# Fitting a minibinder to ribonuclease HI

The site considered here, on ribonuclease HI from Hyphomicrobiales, poses a problem of mixed chemistry. Its helices and neighbouring strands present nonpolar side chains among acidic and basic ones, so a binder has to cover greasy patches without stranding polar groups away from water. All structures and binding outcomes below come from computer prediction, and none from experiment.

The target sequence is: MRIVVHTDGSCLHNPGPGGWGAIVCFWDGDTLIERVELSDADLATTNNKMELSAAIVALQHIRGLPHFHPSTPITIISDSQYVVNGATTWLPNWVRNGWRSSDKKPVKNQDLWKAFEFAAAGLSLAFEWVKGHSGNPDNEAADALARATVERLLARA

The starting design, an 80-residue minibinder, is: MERIFIEEEDFIYYRSENGKIFYQAYKDKEGRWRAFALIQKRGGLRPIIEEVPDDPETAEELKEKGKKLIEEYEKLEEEE

Each round makes one or two substitutions in the best design so far and is compared with it. Only substitutions said to be kept are carried forward.

## Round 1: Arg42 to Lys

Changing Arg42 to Lys in a binder loop is predicted to impair binding severely. The arginine lies near a like charge, the target's Arg156, and lysine is also positive. The variant has no reliable docked position, and the original contacts do not explain why so mild a change costs so much.

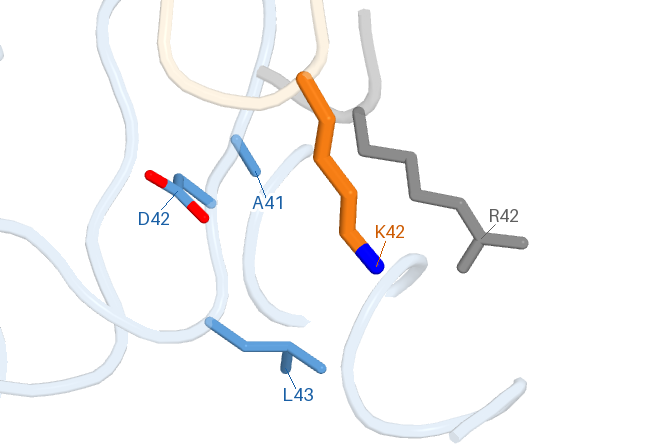
Arg42 to Lys near target Ala41, Asp42 and Leu43, with the old side chain gray, the new one orange and target residues blue. Dashes in these pictures mark polar contacts in a single prediction; the text goes by what most predictions agree on, which may be fewer bonds.

## Round 2: Pro47 to Arg

With Pro47 changed to Arg, computed binding goes down sharply. This proline, in the binder's fifth strand, rests against target Asp111 and Ala115. Arginine could in principle pair with the aspartate, but no dependable complex emerges. A long, flexible side chain may be a poor replacement for a compact ring here.

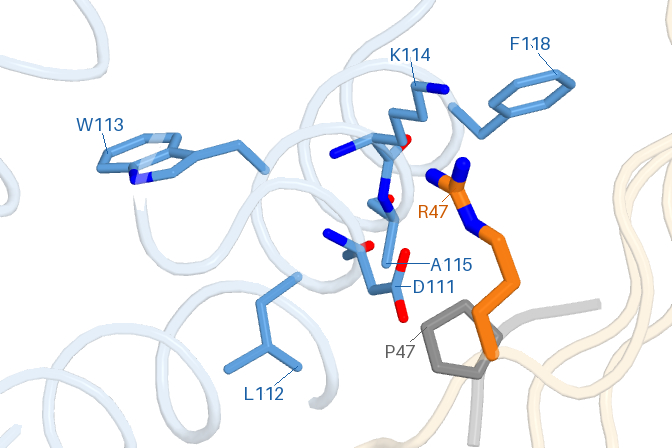
Pro47 to Arg, overlaid on the earlier pose, with target Asp111, Lys114 and Ala115.

## Round 3: Arg34 to Leu and Gln40 to Phe

Together, Arg34 to Leu and Gln40 to Phe are predicted to make binding much worse. Both sit in the binder's fourth strand. Arg34 forms a salt bridge with target Glu117 and lies against Phe118, while Gln40 hydrogen-bonds to target Asp40 and touches Val57. Neither replacement can make those polar bonds, and the variant's placement is uncertain. Either substitution, or both, could be responsible.

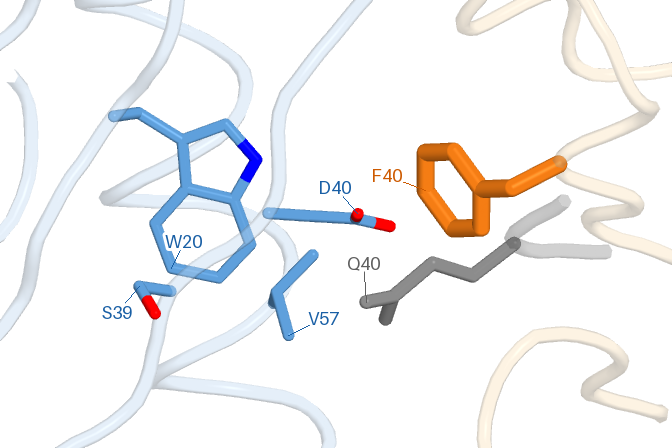
Gln40 to Phe beside target Trp20, Asp40 and Val57.

## Round 4: Pro47 to Tyr

Substituting Pro47 to Tyr also lowers computed binding, though by less than arginine does. Again the model cannot place the binder with confidence. Both replacements are much larger than proline and free up its constrained backbone, so the spot over target Asp111 and Ala115 may favor a small, rigid residue.

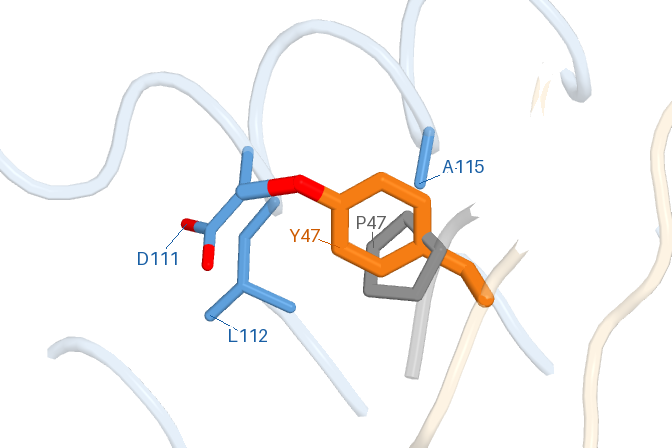
Pro47 to Tyr with target Asp111, Leu112 and Ala115.

## Round 5: Leu45 to Tyr

The Leu45 to Tyr variant is predicted to bind far worse. From the binder's fifth strand, leucine nestles among target Ser53, Ile56, Val57 and Leu112, a largely nonpolar patch. Tyrosine brings a longer, flat side chain with a polar tip, which plausibly fits badly there. No trustworthy binding arrangement is found.

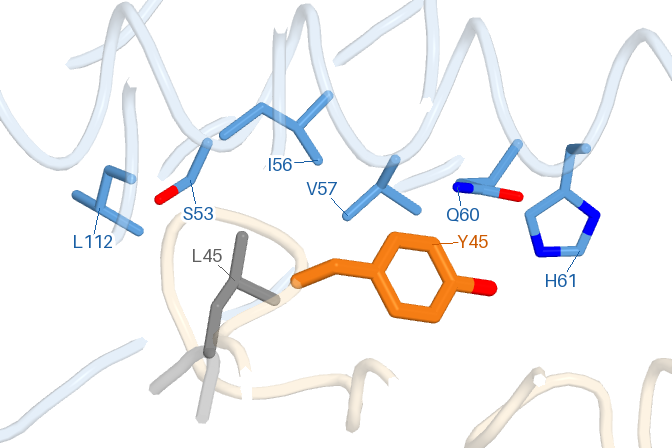
Leu45 to Tyr, overlaid on the earlier pose, among target Ser53, Ile56, Val57 and Leu112.

## Round 6: Tyr26 to Phe

Computed binding falls steeply when Tyr26 is changed to Phe. In the binder's third strand, the tyrosine leans on target Phe118 and Ala121. Phenylalanine lacks only the hydroxyl, yet the complex becomes poorly defined. That hydroxyl has no hydrogen bond to the target in this design, so the contacts leave the loss unexplained.

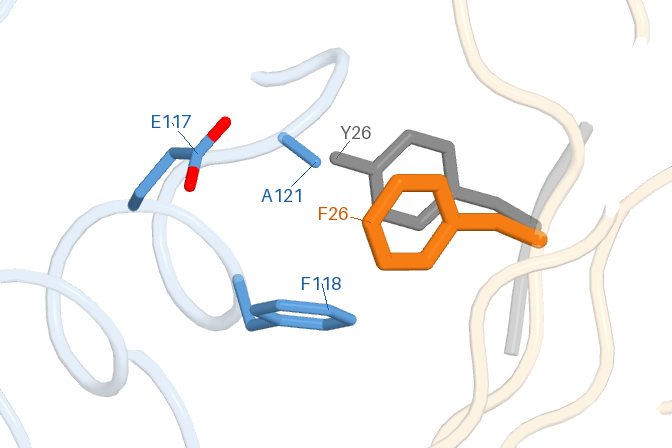
Tyr26 to Phe, overlaid on the earlier pose, near target Glu117, Phe118 and Ala121.

## Round 7: Ala37 to Gly and Leu45 to Trp

Pairing Ala37 to Gly with Leu45 to Trp is predicted to impair binding greatly. Binder Ala37 has no consistent contact with the target, but glycine could loosen the fourth strand, where it sits. Tryptophan may be too bulky for the patch that Leu45 occupies. The variant finds no convincing position, and the two effects cannot be separated.

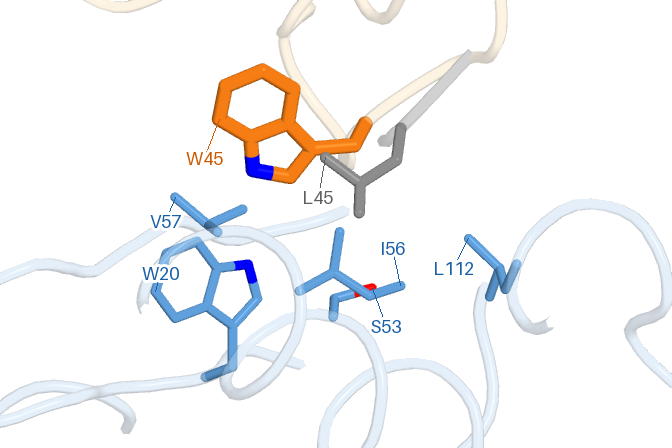
Leu45 to Trp, overlaid on the earlier pose, with target Trp20, Ile56, Val57 and Leu112.

## Round 8: Leu45 to Arg

Changing Leu45 to Arg sends computed binding far down. It offers a charge to the nonpolar surface of target Ile56, Val57 and Leu112, and the docking becomes unreliable. All three replacements at this position are larger and more polar than leucine, which suggests that the patch suits a medium-sized aliphatic side chain.

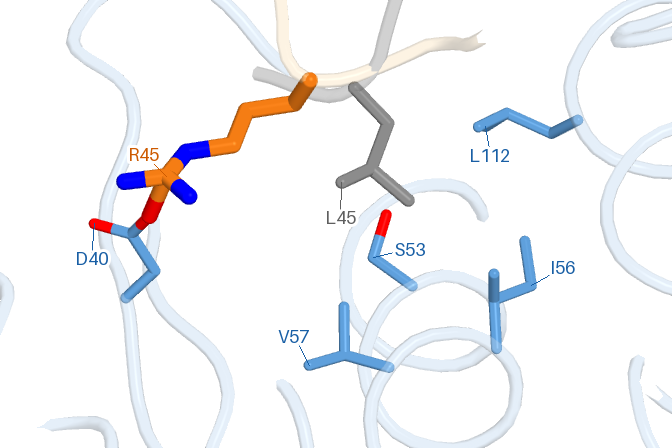
Leu45 to Arg near target Asp40, Ile56, Val57 and Leu112.

## Round 9: Leu38 to Pro

Leu38 to Pro gives a design predicted to bind much worse. This binder leucine only grazes target Ile56, Gln60 and Ala115, but it belongs to the fourth strand. Proline lacks the backbone NH used in strand pairing, so it may distort the sheet that presents other contact residues. No clear complex is predicted.

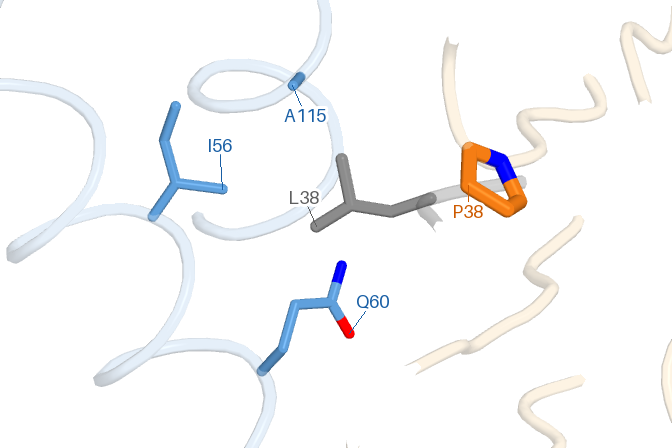
Leu38 to Pro, overlaid on the earlier pose, with target Ile56, Gln60 and Ala115.

## Round 10: Lys20 to Tyr and Leu38 to Asn

With both Lys20 to Tyr and Leu38 to Asn, computed binding drops a long way. The first removes the charge that lets a binder loop form a salt bridge with target Asp40. The second puts a polar residue with little liking for strands near target Ile56 and Ala115. The binder's position is left in doubt, and neither change can be singled out.

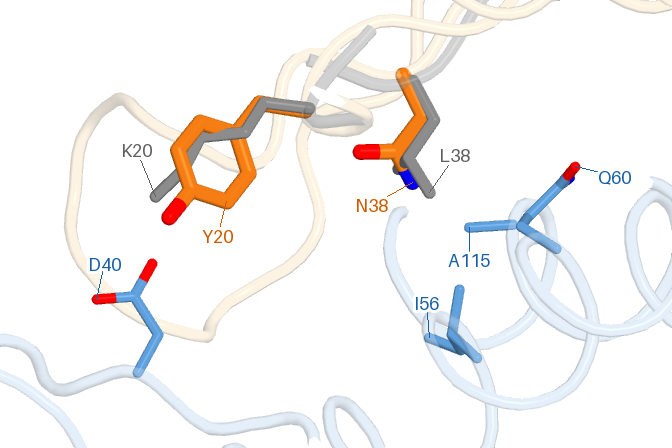
Lys20 to Tyr and Leu38 to Asn, overlaid on the earlier pose, with target Asp40, Ile56, Gln60 and Ala115.

## Round 11: Met1 to His

At the binder's amino terminus, Met1 to His is predicted to weaken binding considerably. Methionine lies against target His61, and the more polar histidine yields no dependable docking. One contact at a chain end does little to explain a loss this large.

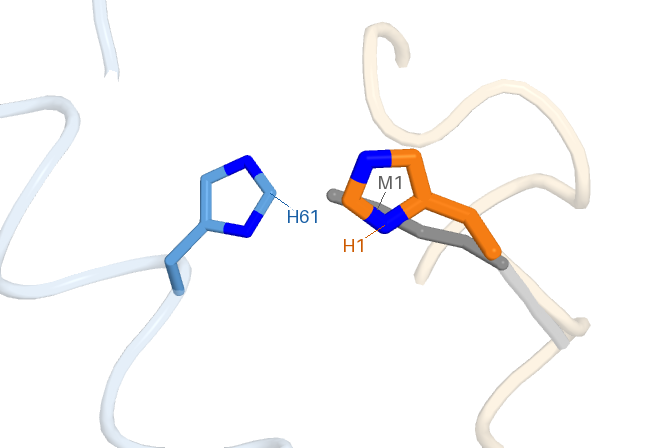
Met1 to His beside target His61.

## Round 12: Gly43 to Asn

Gly43 to Asn leaves computed binding about the same, and it is not kept. In this binder loop, glycine makes a backbone hydrogen bond with the backbone of target Ala41. Asparagine loses it and just brushes target Asp42, while binder Arg42 gains a backbone bond with target Leu43. One bond may simply offset the other.

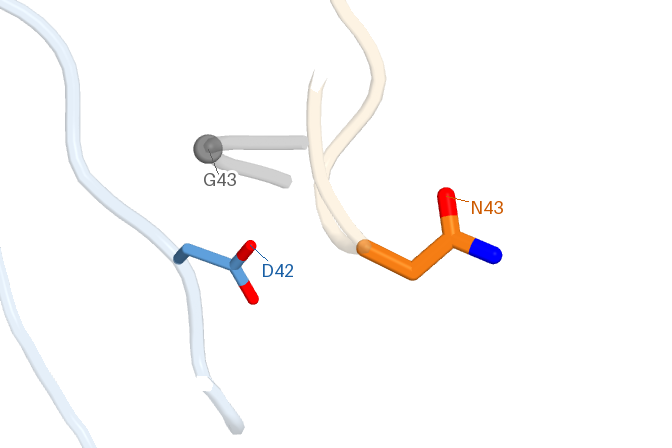
Gly43 to Asn near target Asp42, with the old binder overlaid on the new pose.

## Round 13: Tyr13 to Lys

Switching Tyr13 to Lys is predicted to be very damaging to binding. From the binder's second strand, tyrosine hydrogen-bonds to the backbone of target Gln60 and lies against Gln60 and Arg63. Lysine gives up the ring and brings a positive charge toward that arginine. Either could explain why no secure placement is found.

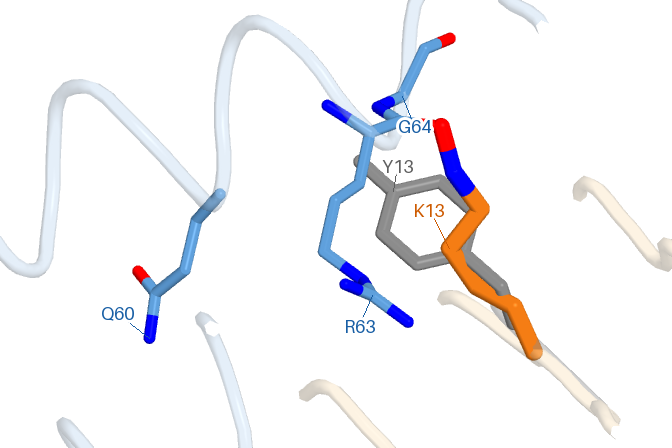
Tyr13 to Lys with target Gln60, Arg63 and Gly64.

## Round 14: Phe36 to Leu and Leu69 to Ile

The combination of Phe36 to Leu and Leu69 to Ile is predicted to improve binding, and both are kept. In the binder's fourth strand, Phe36 touches target Ala115 and Phe118, whereas leucine touches Lys114 and Phe118. Position 69, in the binder's helix, makes no lasting target contact with either side chain.

Elsewhere, binder Gln24 gains a hydrogen bond to target Gln60, Tyr26 gains one to Glu117, and Leu38 settles against Ala115. Binder Met1 and Phe22 leave target His61, and the salt bridge from Lys20 to target Asp40 disappears. The smaller leucine may let the sheet sit differently, but the credit belongs to the pair.

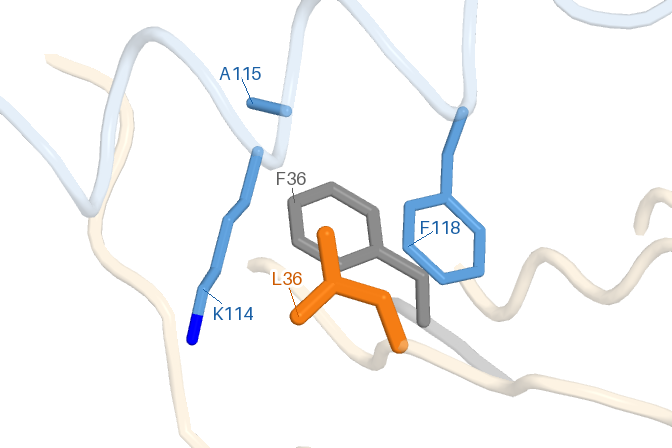
Phe36 to Leu with target Lys114, Ala115 and Phe118.

## Round 15: Tyr26 to Phe

Made in this new background, Tyr26 to Phe is predicted to bind worse. The ring still touches target Glu117, Phe118 and Ala121, but the hydrogen bond to Glu117 goes, as does the one from binder Gln24 to target Gln60. Tyrosine is preferred in both backgrounds, although its bond to Glu117 exists in only one, so that bond is unlikely to be the whole reason.

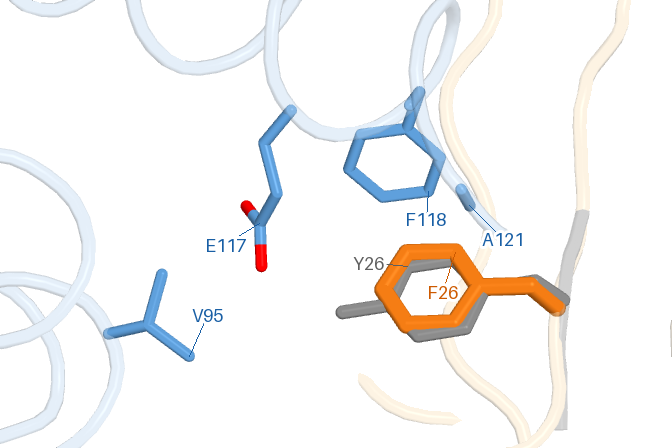
Tyr26 to Phe with target Glu117, Phe118 and Ala121.

## Round 16: Phe11 to Tyr

Computed binding goes up with Phe11 to Tyr, which is kept. This ring in the binder's second strand stays against target Arg63 and now also hydrogen-bonds to it. A hydroxyl is a natural partner for arginine's charged tip and may account for the gain.

More distant contacts change too. Binder Leu45 regains target Ser53 and Leu112, and Ile49 regains Lys114. Binder Glu50 loses a salt bridge with that lysine, and the Gly43 backbone loses a hydrogen bond to target Trp20.

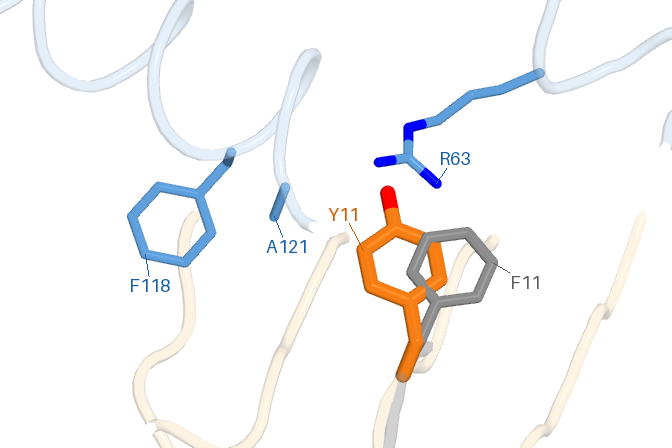
Phe11 to Tyr with target Arg63, Phe118 and Ala121.

## Round 17: Phe22 to Glu

The Phe22 to Glu design is predicted to bind far worse. Phenylalanine, in the binder's third strand, lies against target Gln60. Glutamate hydrogen-bonds to that residue and touches Phe118, but the whole binder shifts.

New contacts appear, including binder Ile6 against target Gly64 and Arg15 bonding to the Gln60 backbone. Meanwhile binder Tyr13 and Gln24 lose their hydrogen bonds to target Gln60, and Tyr26 loses its bond to Glu117. The ring probably helps seat the sheet in a way that a small, charged side chain cannot.

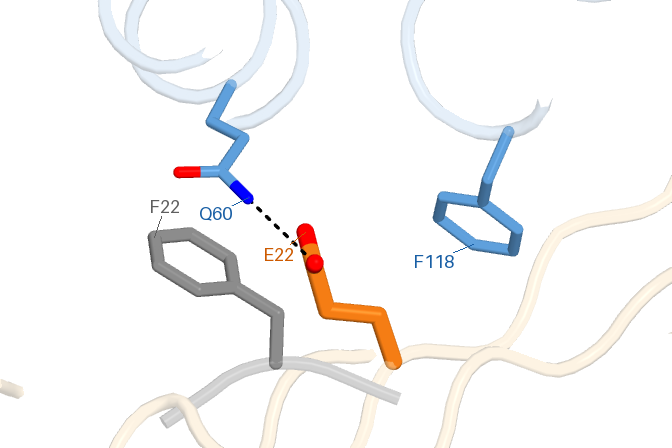
Phe22 to Glu with target Gln60 and Phe118.

## Round 18: Gln24 to Met

Changing Gln24 to Met reduces computed binding. From the binder's third strand, glutamine hydrogen-bonds to target Gln60 and the Phe118 backbone, and also rests on Phe118. Methionine touches target Arg63 and Phe118 but makes neither bond. Binder Leu45 also loses target Ser53, and Ile49 loses Lys114. Nonpolar contact alone seems insufficient at position 24.

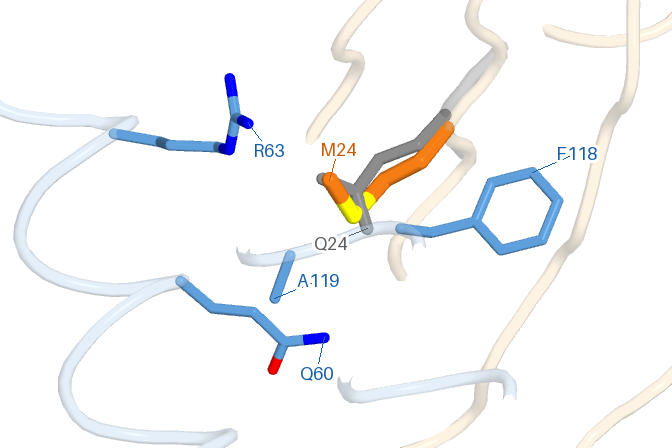
Gln24 to Met with target Gln60, Arg63 and Phe118.

## Round 19: Gln24 to Glu

With Gln24 changed to Glu, the design is predicted to bind better, and the substitution is kept. Glutamate retains the hydrogen bond to target Gln60 and the contact with Phe118. It gives up the bond to the Phe118 backbone but lies against Arg63 and forms a salt bridge with it. Methionine also reaches that arginine, so the opposite charge and the retained bond are the likely advantages.

Binder Lys20 recovers its salt bridge with target Asp40, and Phe22 gains contact with Val57 and His61. Binder Ile4 leaves target Gly64, and Tyr26 leaves Glu117.

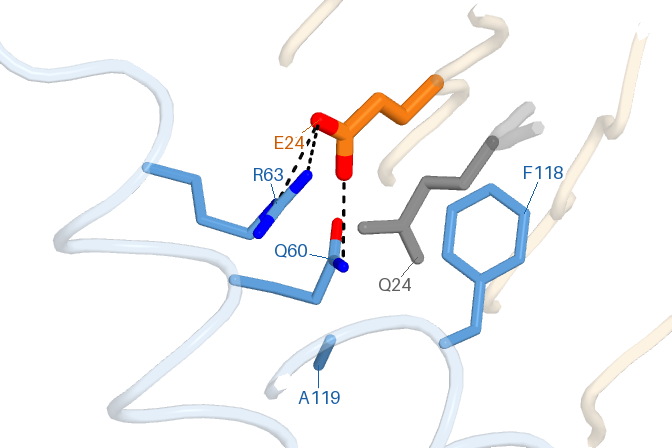
Gln24 to Glu with target Gln60, Arg63 and Phe118.

## What this target wants from a binder

The best design overall carries Phe11 to Tyr, Gln24 to Glu, Phe36 to Leu and Leu69 to Ile. It is predicted to bind far better than the starting design, and its interface is modelled with confidence.

The final sequence is: MERIFIEEEDYIYYRSENGKIFYEAYKDKEGRWRALALIQKRGGLRPIIEEVPDDPETAEELKEKGKKIIEEYEKLEEEE

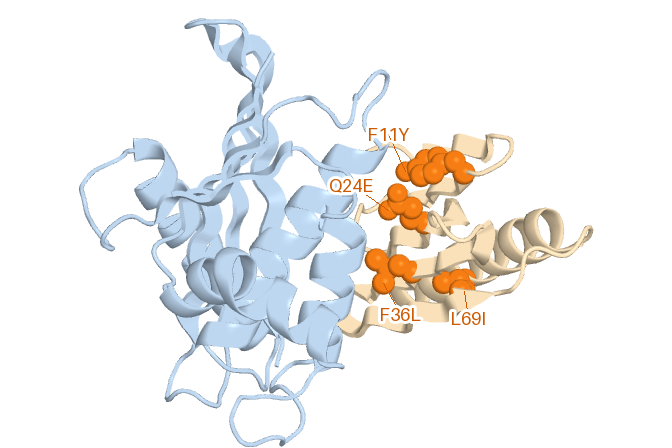
The final complex, with the target pale blue, the binder pale orange and side chains that differ from the start as orange spheres.

The predictions favor compact nonpolar side chains along the binder's fourth and fifth strands. Leu45 covers target Ser53, Ile56, Val57 and Leu112, while Pro47 meets Asp111, Leu112 and Ala115. Binder Leu38 lies against target Ile56 and Gln60, and Leu36 against Gln60 and Phe118, though Leu36 is tested only alongside Ile69.

Around target Gln60, Arg63 and Phe118, they favor aromatic rings and well-matched polar groups. Binder Tyr13 bonds to the Gln60 backbone, Phe22 spans Val57, Gln60 and His61, and Tyr26 rests on Phe118. An acid at binder position 24 serves both Gln60 and Arg63. Tyrosine is also preferred at position 11, although its bond to Arg63 does not persist in the final model. Binder Lys20 and Arg34 supply positive charges for target Asp40 and Glu117, but neither is tested alone.

The predictions argue against large or charged replacements at binder positions 45 and 47, proline at 38, trading the rings at 13 or 22 for charges, methionine at 24 and phenylalanine at 26. They also favor leaving Met1 and Arg42 in place, for reasons the contacts do not reveal.